# Nanobody mutations against a cold shock domain-containing protein

The site on this cold shock domain-containing protein, from a bacterium of the Terrabacteria group, posed a problem of mixed chemistry. Its strands displayed leucine, tryptophan and phenylalanine side chains among polar and charged neighbours, so a binder had to cover greasy surface without leaving buried polar groups unpaired. All structures and binding effects described here were computationally predicted, not measured.

Target sequence: MAAAIDDGKITKIKGSDRQTGTVLWYSSARGFGFITSQSGPDVFVHRRAIVDGSILQEGQIVDYVEVAGQKGPQADEVRVRTP

Starting nanobody (VHH) sequence: QVQLVESGGGLVQPGGSLRLSCAASGSISGISIMGWYRQAPGKQRELVAHITENGITNYADSVKGRFTISRDNAKNTVYLQMNSLKPEDTAVYYCNEKNIPDSATPENWSGVRISWGQGTQVTVSS

Computed backbone of the complex, before any changes:
């Protein structure tokens, strides 16, 4: 039986471009925030998109998949990058 | 409403410096994030730098180490110190402010505002 070929990440095999950004602002009480994009407009992040259990804080470096949203770019599969 | 007034652009030789200023006026409530973007002819507008009210900064990779953003909260003014300028920095530079009022929610952003200045030309030419 063949197993998945990569440790730690099944969905990444499809070649999704993960981007890196900095949390501009985030409110856990309000359930959303914004991330700086390296190449475009600021990216909206909803609480549901944060998949590692983090509460985002201003200045944190995150990686994410950028997706189109009705009101502009949104982040999905957001994880805080640890040094 | 916030009005943004940019200044400090001009013509400069490669290796030179300029300091851009953007003064914000009007009533601001909620969270304010200010920044600079630039747009060269035939290109998309791109981020140069952001700064939050708490002084957290972020820079495009192309300008790191050469540009410094700072903010004077008492004057509601953001600055961009541009050193070691290159011809590739030639662009119209736009000041921007994102305002996130207390009423904004993830489902209803009607109160989130993005304001732009009129732009100031920076030309780096030998």

Residues are numbered sequentially along each chain, without an antibody numbering scheme. Each variant carried one binder mutation and was compared with the parent sequence, meaning the best design up to that point.

1. The first mutation was asparagine 58 to isoleucine, in CDR2 of a starting design that could not be placed reliably on the target. The modelled interaction became much stronger, and this variant became the parent sequence. Ile58 lay against target Thr22, Leu24 and Thr36, whose methyl groups probably suited a hydrocarbon better than an amide.

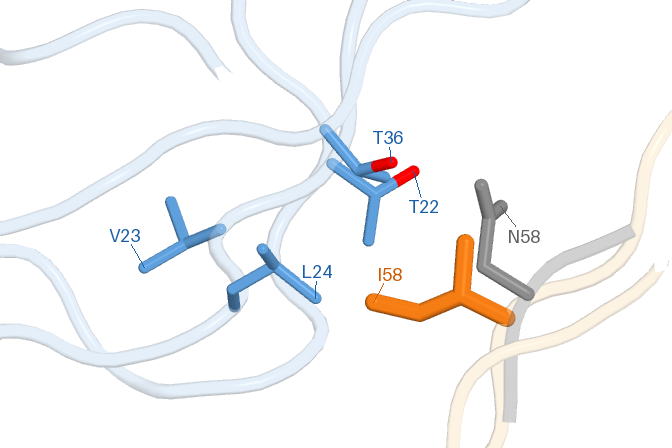
Binder asparagine 58 (gray) to isoleucine (orange), with target Thr22, Val23, Leu24 and Thr36 in blue. These views use one predicted model apiece and draw its polar contacts as dashes; a bond that most other predictions lack is treated as absent in the text.

2. Isoleucine 31 to tryptophan altered a CDR1 residue that rested on target Trp25. The predicted interaction weakened sharply. Trp31 still touched Trp25, while contacts shifted elsewhere in the interface, suggesting that the large ring was awkward to accommodate.

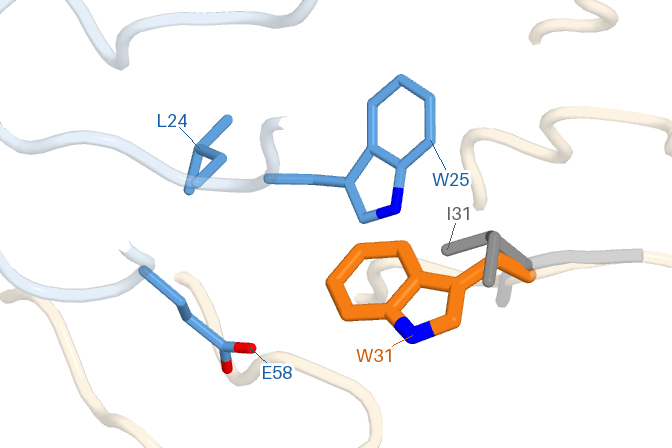
Binder isoleucine 31 to tryptophan, with target Leu24, Trp25 and Glu58.

3. In CDR2, threonine 52 to asparagine replaced a residue that touched and hydrogen-bonded to target Glu58. The result was a weaker modelled interaction. Asn52 bonded to both Glu58 and the target's Leu24 backbone but no longer packed against Glu58, so threonine's compact fit may have mattered more than an added hydrogen bond.

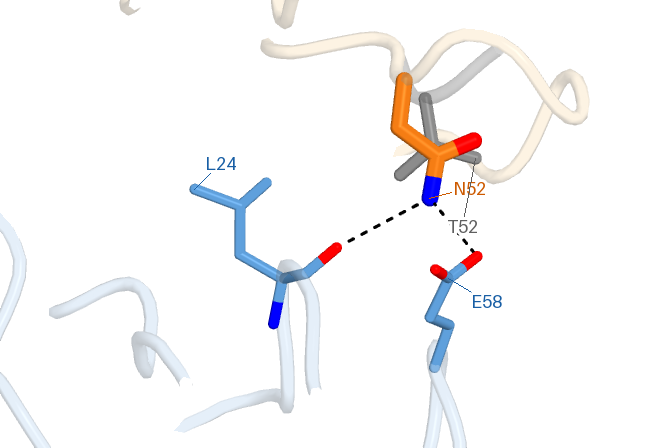
Binder threonine 52 to asparagine, beside target Leu24 and Glu58.

4. Isoleucine 31 to glutamine put an amide where the binder met target Trp25. The computed interaction was far weaker, and the binder's placement became uncertain. A flexible polar side chain was presumably a poor partner for the indole ring.

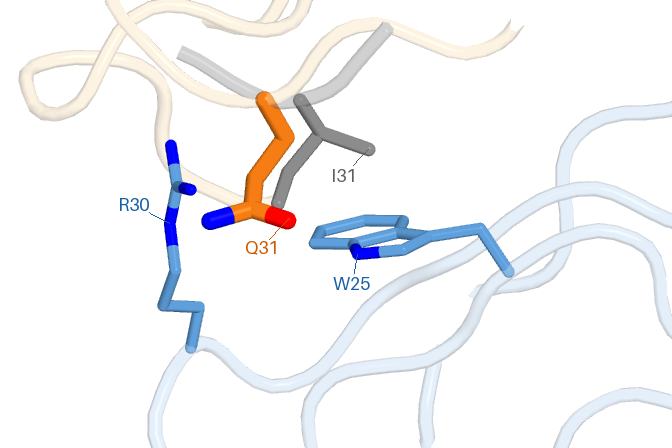
Binder isoleucine 31 to glutamine, with target Trp25 and Arg30.

5. Isoleucine 58 to leucine moved the branch point of the side chain covering target Thr22, Leu24 and Thr36. This weakened the modelled interaction. Leu58 reached Thr22 and Leu24 but missed Thr36, which suggested that shape mattered here as well as hydrophobicity.

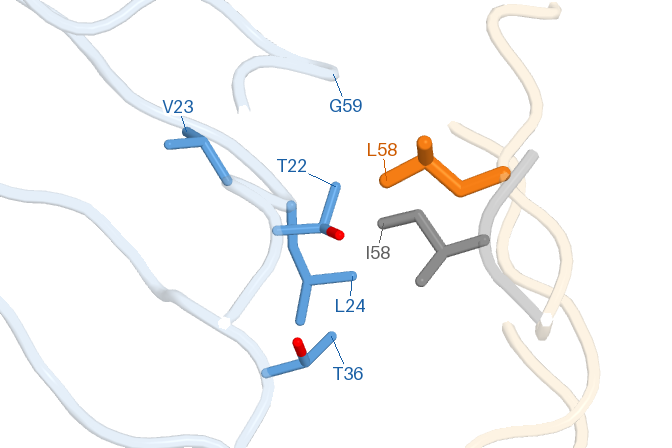
Binder isoleucine 58 to leucine, near target Thr22, Leu24 and Thr36.

6. In CDR3, tryptophan 109 to proline exchanged a residue lying against target Phe34, Phe44 and Lys71. The predicted interaction got weaker. Pro109 made no consistent contact with the target, probably because its small ring could not span the aromatic surface that the indole had covered.

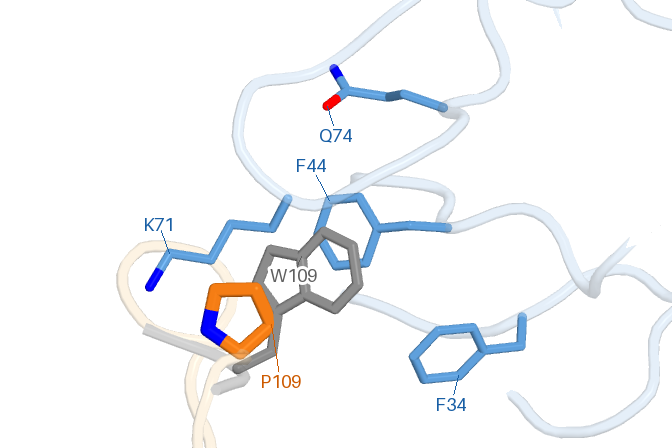
Binder tryptophan 109 to proline, with target Phe34, Phe44, Lys71 and Gln74.

7. Isoleucine 58 to glutamine returned to the position over target Thr22, Leu24 and Thr36. A much weaker modelled interaction followed, with no dependable binding geometry. As with the original asparagine, an amide seemed ill suited to this patch.

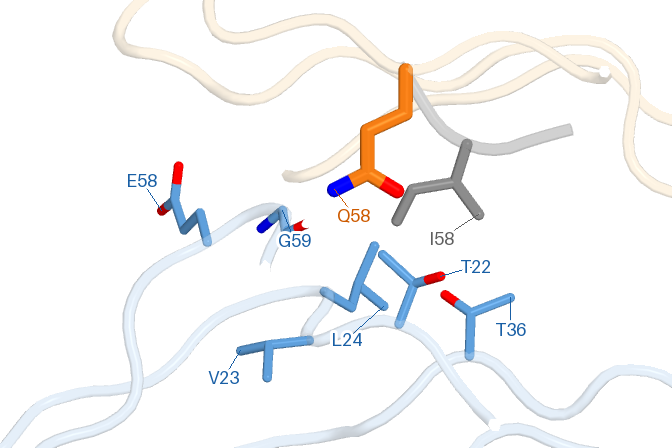
Binder isoleucine 58 to glutamine, near target Thr22, Leu24 and Thr36.

8. Isoleucine 31 to valine shortened the side chain on target Trp25 by one carbon. The computed interaction grew stronger, and Val31 joined Ile58 in the parent sequence. Valine kept the same partner, so the contacts did not explain the gain, although a preference for a small nonpolar residue would also fit the tryptophan and glutamine results.

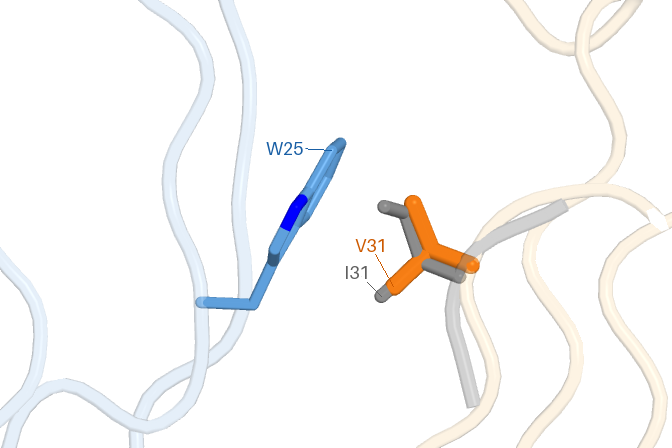
Binder isoleucine 31 to valine, beside target Trp25.

9. Lysine 98 to arginine changed a CDR3 residue that touched target Leu24, Phe34 and Asp42 and formed a salt bridge with the aspartate. The modelled interaction weakened. Arg98 preserved the bridge and the Phe34 contact but lost Leu24. With the charge unchanged, the broad guanidinium group may have fitted less well than lysine's slender tip.

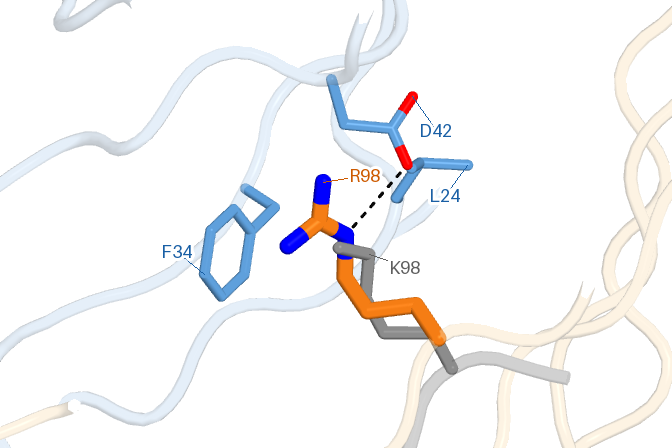
Binder lysine 98 to arginine, with target Leu24, Phe34 and Asp42.

10. Isoleucine 58 to proline introduced a ring at the position contacting target Thr22, Leu24 and Thr36. Predicted strength was essentially unchanged, and the parent sequence kept isoleucine. Pro58 touched the same residues, including the Thr36 that leucine had missed, so nonpolar coverage of the whole patch appeared to be what counted.

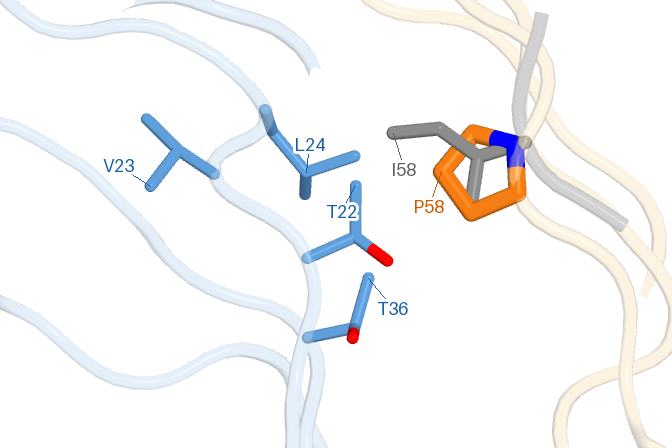
Binder isoleucine 58 to proline, near target Thr22, Leu24 and Thr36.

11. Threonine 52 to methionine lengthened a side chain that, in the current parent sequence, touched target Leu24 and hydrogen-bonded to Glu58. The modelled interaction became far weaker. Met52 packed against both without the hydrogen bond, and binder Ile58 lost target Thr36. The longer chain may have disturbed neighbouring CDR2 contacts.

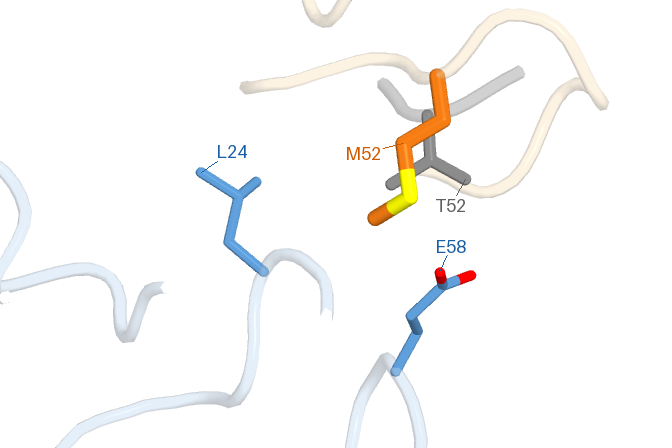
Binder threonine 52 to methionine, beside target Leu24 and Glu58.

12. Isoleucine 56 to phenylalanine enlarged a CDR2 residue whose only partner was target Glu58. The predicted interaction strengthened greatly, and the mutation was carried forward. Phe56 reached across target Leu24, Glu58 and Gly59, its flat ring probably exploiting the surface left open by glycine. Elsewhere, the backbone of binder Asp61 gained a hydrogen bond to target Gln38, while binder Thr52 let go of Glu58.

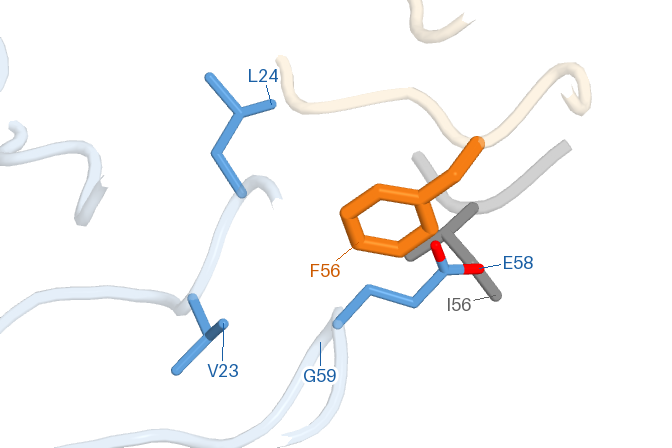
Binder isoleucine 56 to phenylalanine, with target Leu24, Glu58 and Gly59.

13. In CDR1, isoleucine 33 to proline replaced a side chain spanning target Leu24, Trp25 and Phe34. This variant had a much weaker computed interaction. Pro33 retained only Leu24. Losing the aromatic partners was a likely cause, and proline's constrained backbone may have added to it.

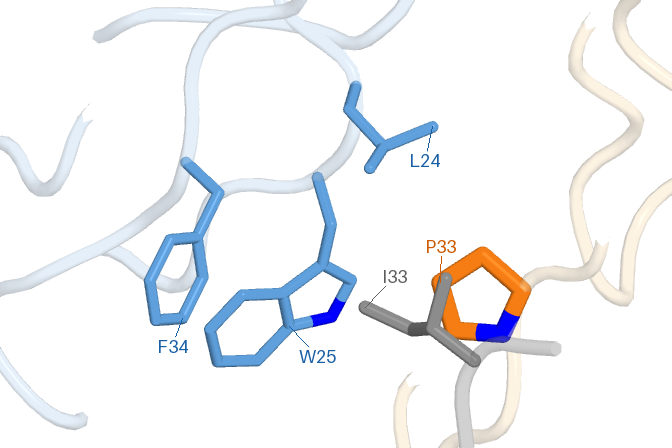
Binder isoleucine 33 to proline, with target Leu24, Trp25 and Phe34.

14. Proline 106 to glutamate placed a charge where CDR3 rested on target Phe32 and Phe44. The modelled interaction came out weaker. Glu106 formed a salt bridge with target Arg47, and its backbone hydrogen-bonded to target Arg30 and His46, but it left Phe44. The new polar contacts apparently did not repay the loss of proline's packing or rigidity.

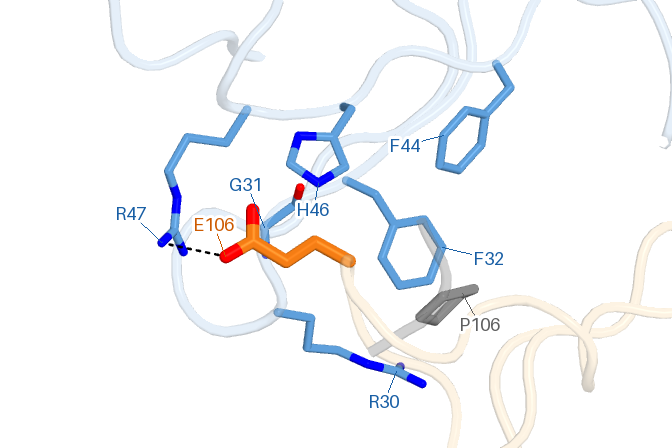
Binder proline 106 to glutamate, among target Arg30, Phe32, Phe44, His46 and Arg47.

15. Alanine 104 to valine added bulk to a CDR3 residue whose backbone hydrogen-bonded to target Arg30. The predicted interaction stayed about level, and alanine was retained. Val104 kept the bond and also touched target Phe32. The position's contribution may have come mainly from its backbone.

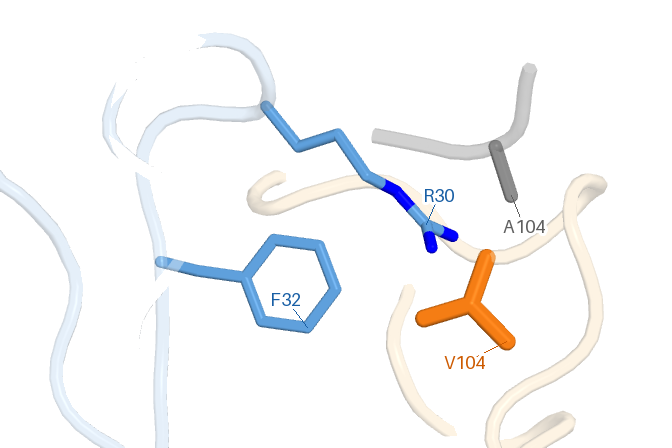
Binder alanine 104 to valine, beside target Arg30 and Phe32.

16. Serine 103 to leucine changed a CDR3 residue that only grazed target Arg30. The computed interaction lost strength. Leu103 found no stable partner, binder Phe56 lost target Leu24, and binder Trp109 lost target Gly72, so the cost may have been indirect.

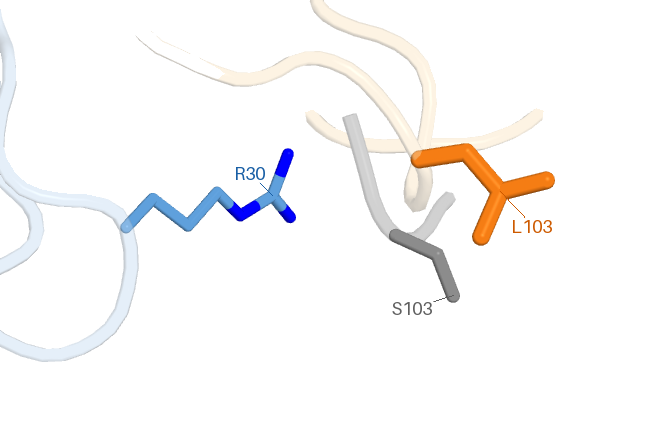
Binder serine 103 to leucine, near target Arg30.

17. Phenylalanine 56 to leucine substituted an aliphatic chain for the ring over target Leu24, Glu58 and Gly59. The modelled interaction was weaker. Leu56 held Glu58 and Gly59 but, like the earlier isoleucine, missed Leu24, supporting the inference that the ring's reach mattered.

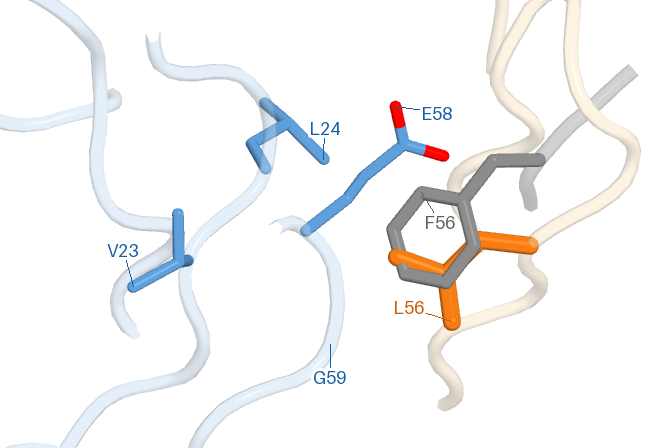
Binder phenylalanine 56 to leucine, with target Leu24, Glu58 and Gly59.

18. Isoleucine 100 to tyrosine put a phenol where CDR3 met target Phe32 and Phe34. The predicted interaction weakened greatly, and the binder shifted on the target. Tyr100 touched target Trp25 and Phe34 and hydrogen-bonded to target Asp42, while binder His50 lost its own bond to that aspartate. Tyrosine was probably too large for the original arrangement.

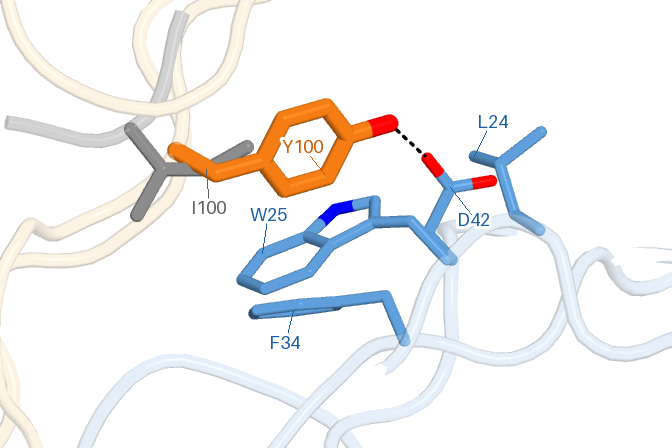
Binder isoleucine 100 to tyrosine, with the old binder laid onto the new pose beside target Leu24, Trp25, Phe34 and Asp42.

19. Glutamate 107 to histidine replaced a CDR3 residue that leaned on target His46 and formed a salt bridge with target Arg48. Little changed in the strength of the modelled interaction, and glutamate stayed. His107 kept the His46 contact without the bridge, suggesting that this charge pair contributed little.

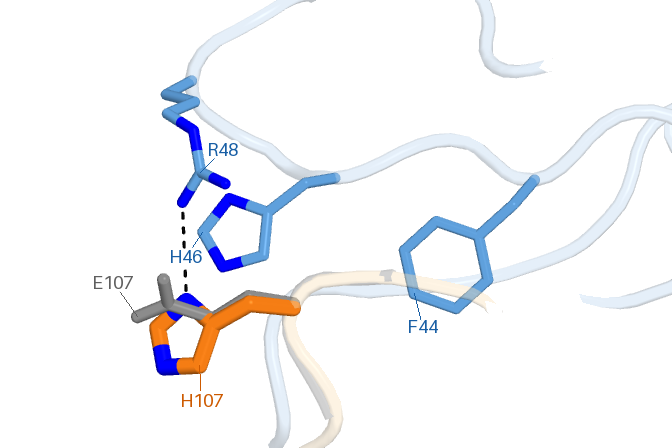
Binder glutamate 107 to histidine, with target Phe44, His46 and Arg48.

The best design overall was variant 12, which combined asparagine 58 to isoleucine, isoleucine 31 to valine and isoleucine 56 to phenylalanine. Its interface was predicted with confidence, and its modelled interaction was much stronger than that of the starting design.

Final sequence: QVQLVESGGGLVQPGGSLRLSCAASGSISGVSIMGWYRQAPGKQRELVAHITENGFTIYADSVKGRFTISRDNAKNTVYLQMNSLKPEDTAVYYCNEKNIPDSATPENWSGVRISWGQGTQVTVSS

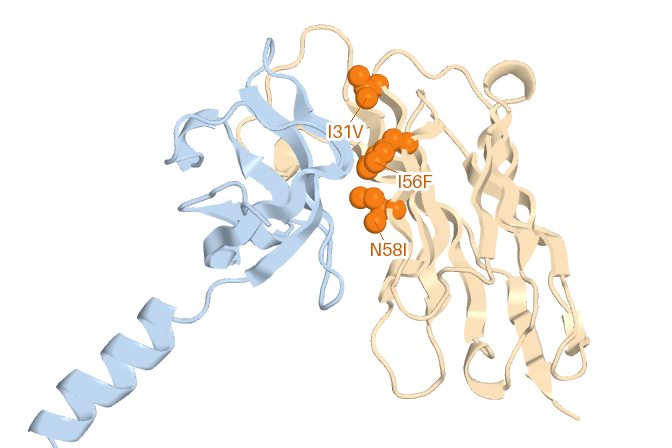
The whole final complex, with the target in pale blue, the binder in pale orange and the side chains that differ from the start as orange spheres.

Taken together, the predictions favored closely fitted nonpolar side chains over the target's exposed strands. In CDR2, that meant isoleucine or proline at binder position 58 to cover target Thr22, Leu24 and Thr36, and phenylalanine at 56 to reach from target Leu24 to Gly59. The target's aromatic residues were best met by binder Val31 on Trp25, Ile33 on Trp25 and Phe34, Ile100 on Phe32 and Phe34, Pro106 on Phe32 and Phe44, and the broad Trp109 on Phe34 and Phe44.

The favored model also paired the site's polar groups. Target Asp42 formed a salt bridge with binder Lys98 and hydrogen bonds with binder Tyr37 and His50, although the latter residues were never varied. Target Arg30 and Gln38 bonded to the binder's backbone.

The predictions disfavored amides at binder positions 31 and 58, leucine at 56, 58 or 103, large rings at 31 and 100, and proline at 33 or 109. They also preferred threonine to asparagine or methionine at 52, lysine to arginine at 98, and proline to glutamate at 106. Positions 104 and 107 tolerated the mutations tried. Across this site, matching a side chain's size and shape to its patch did more for predicted binding than adding polar contacts.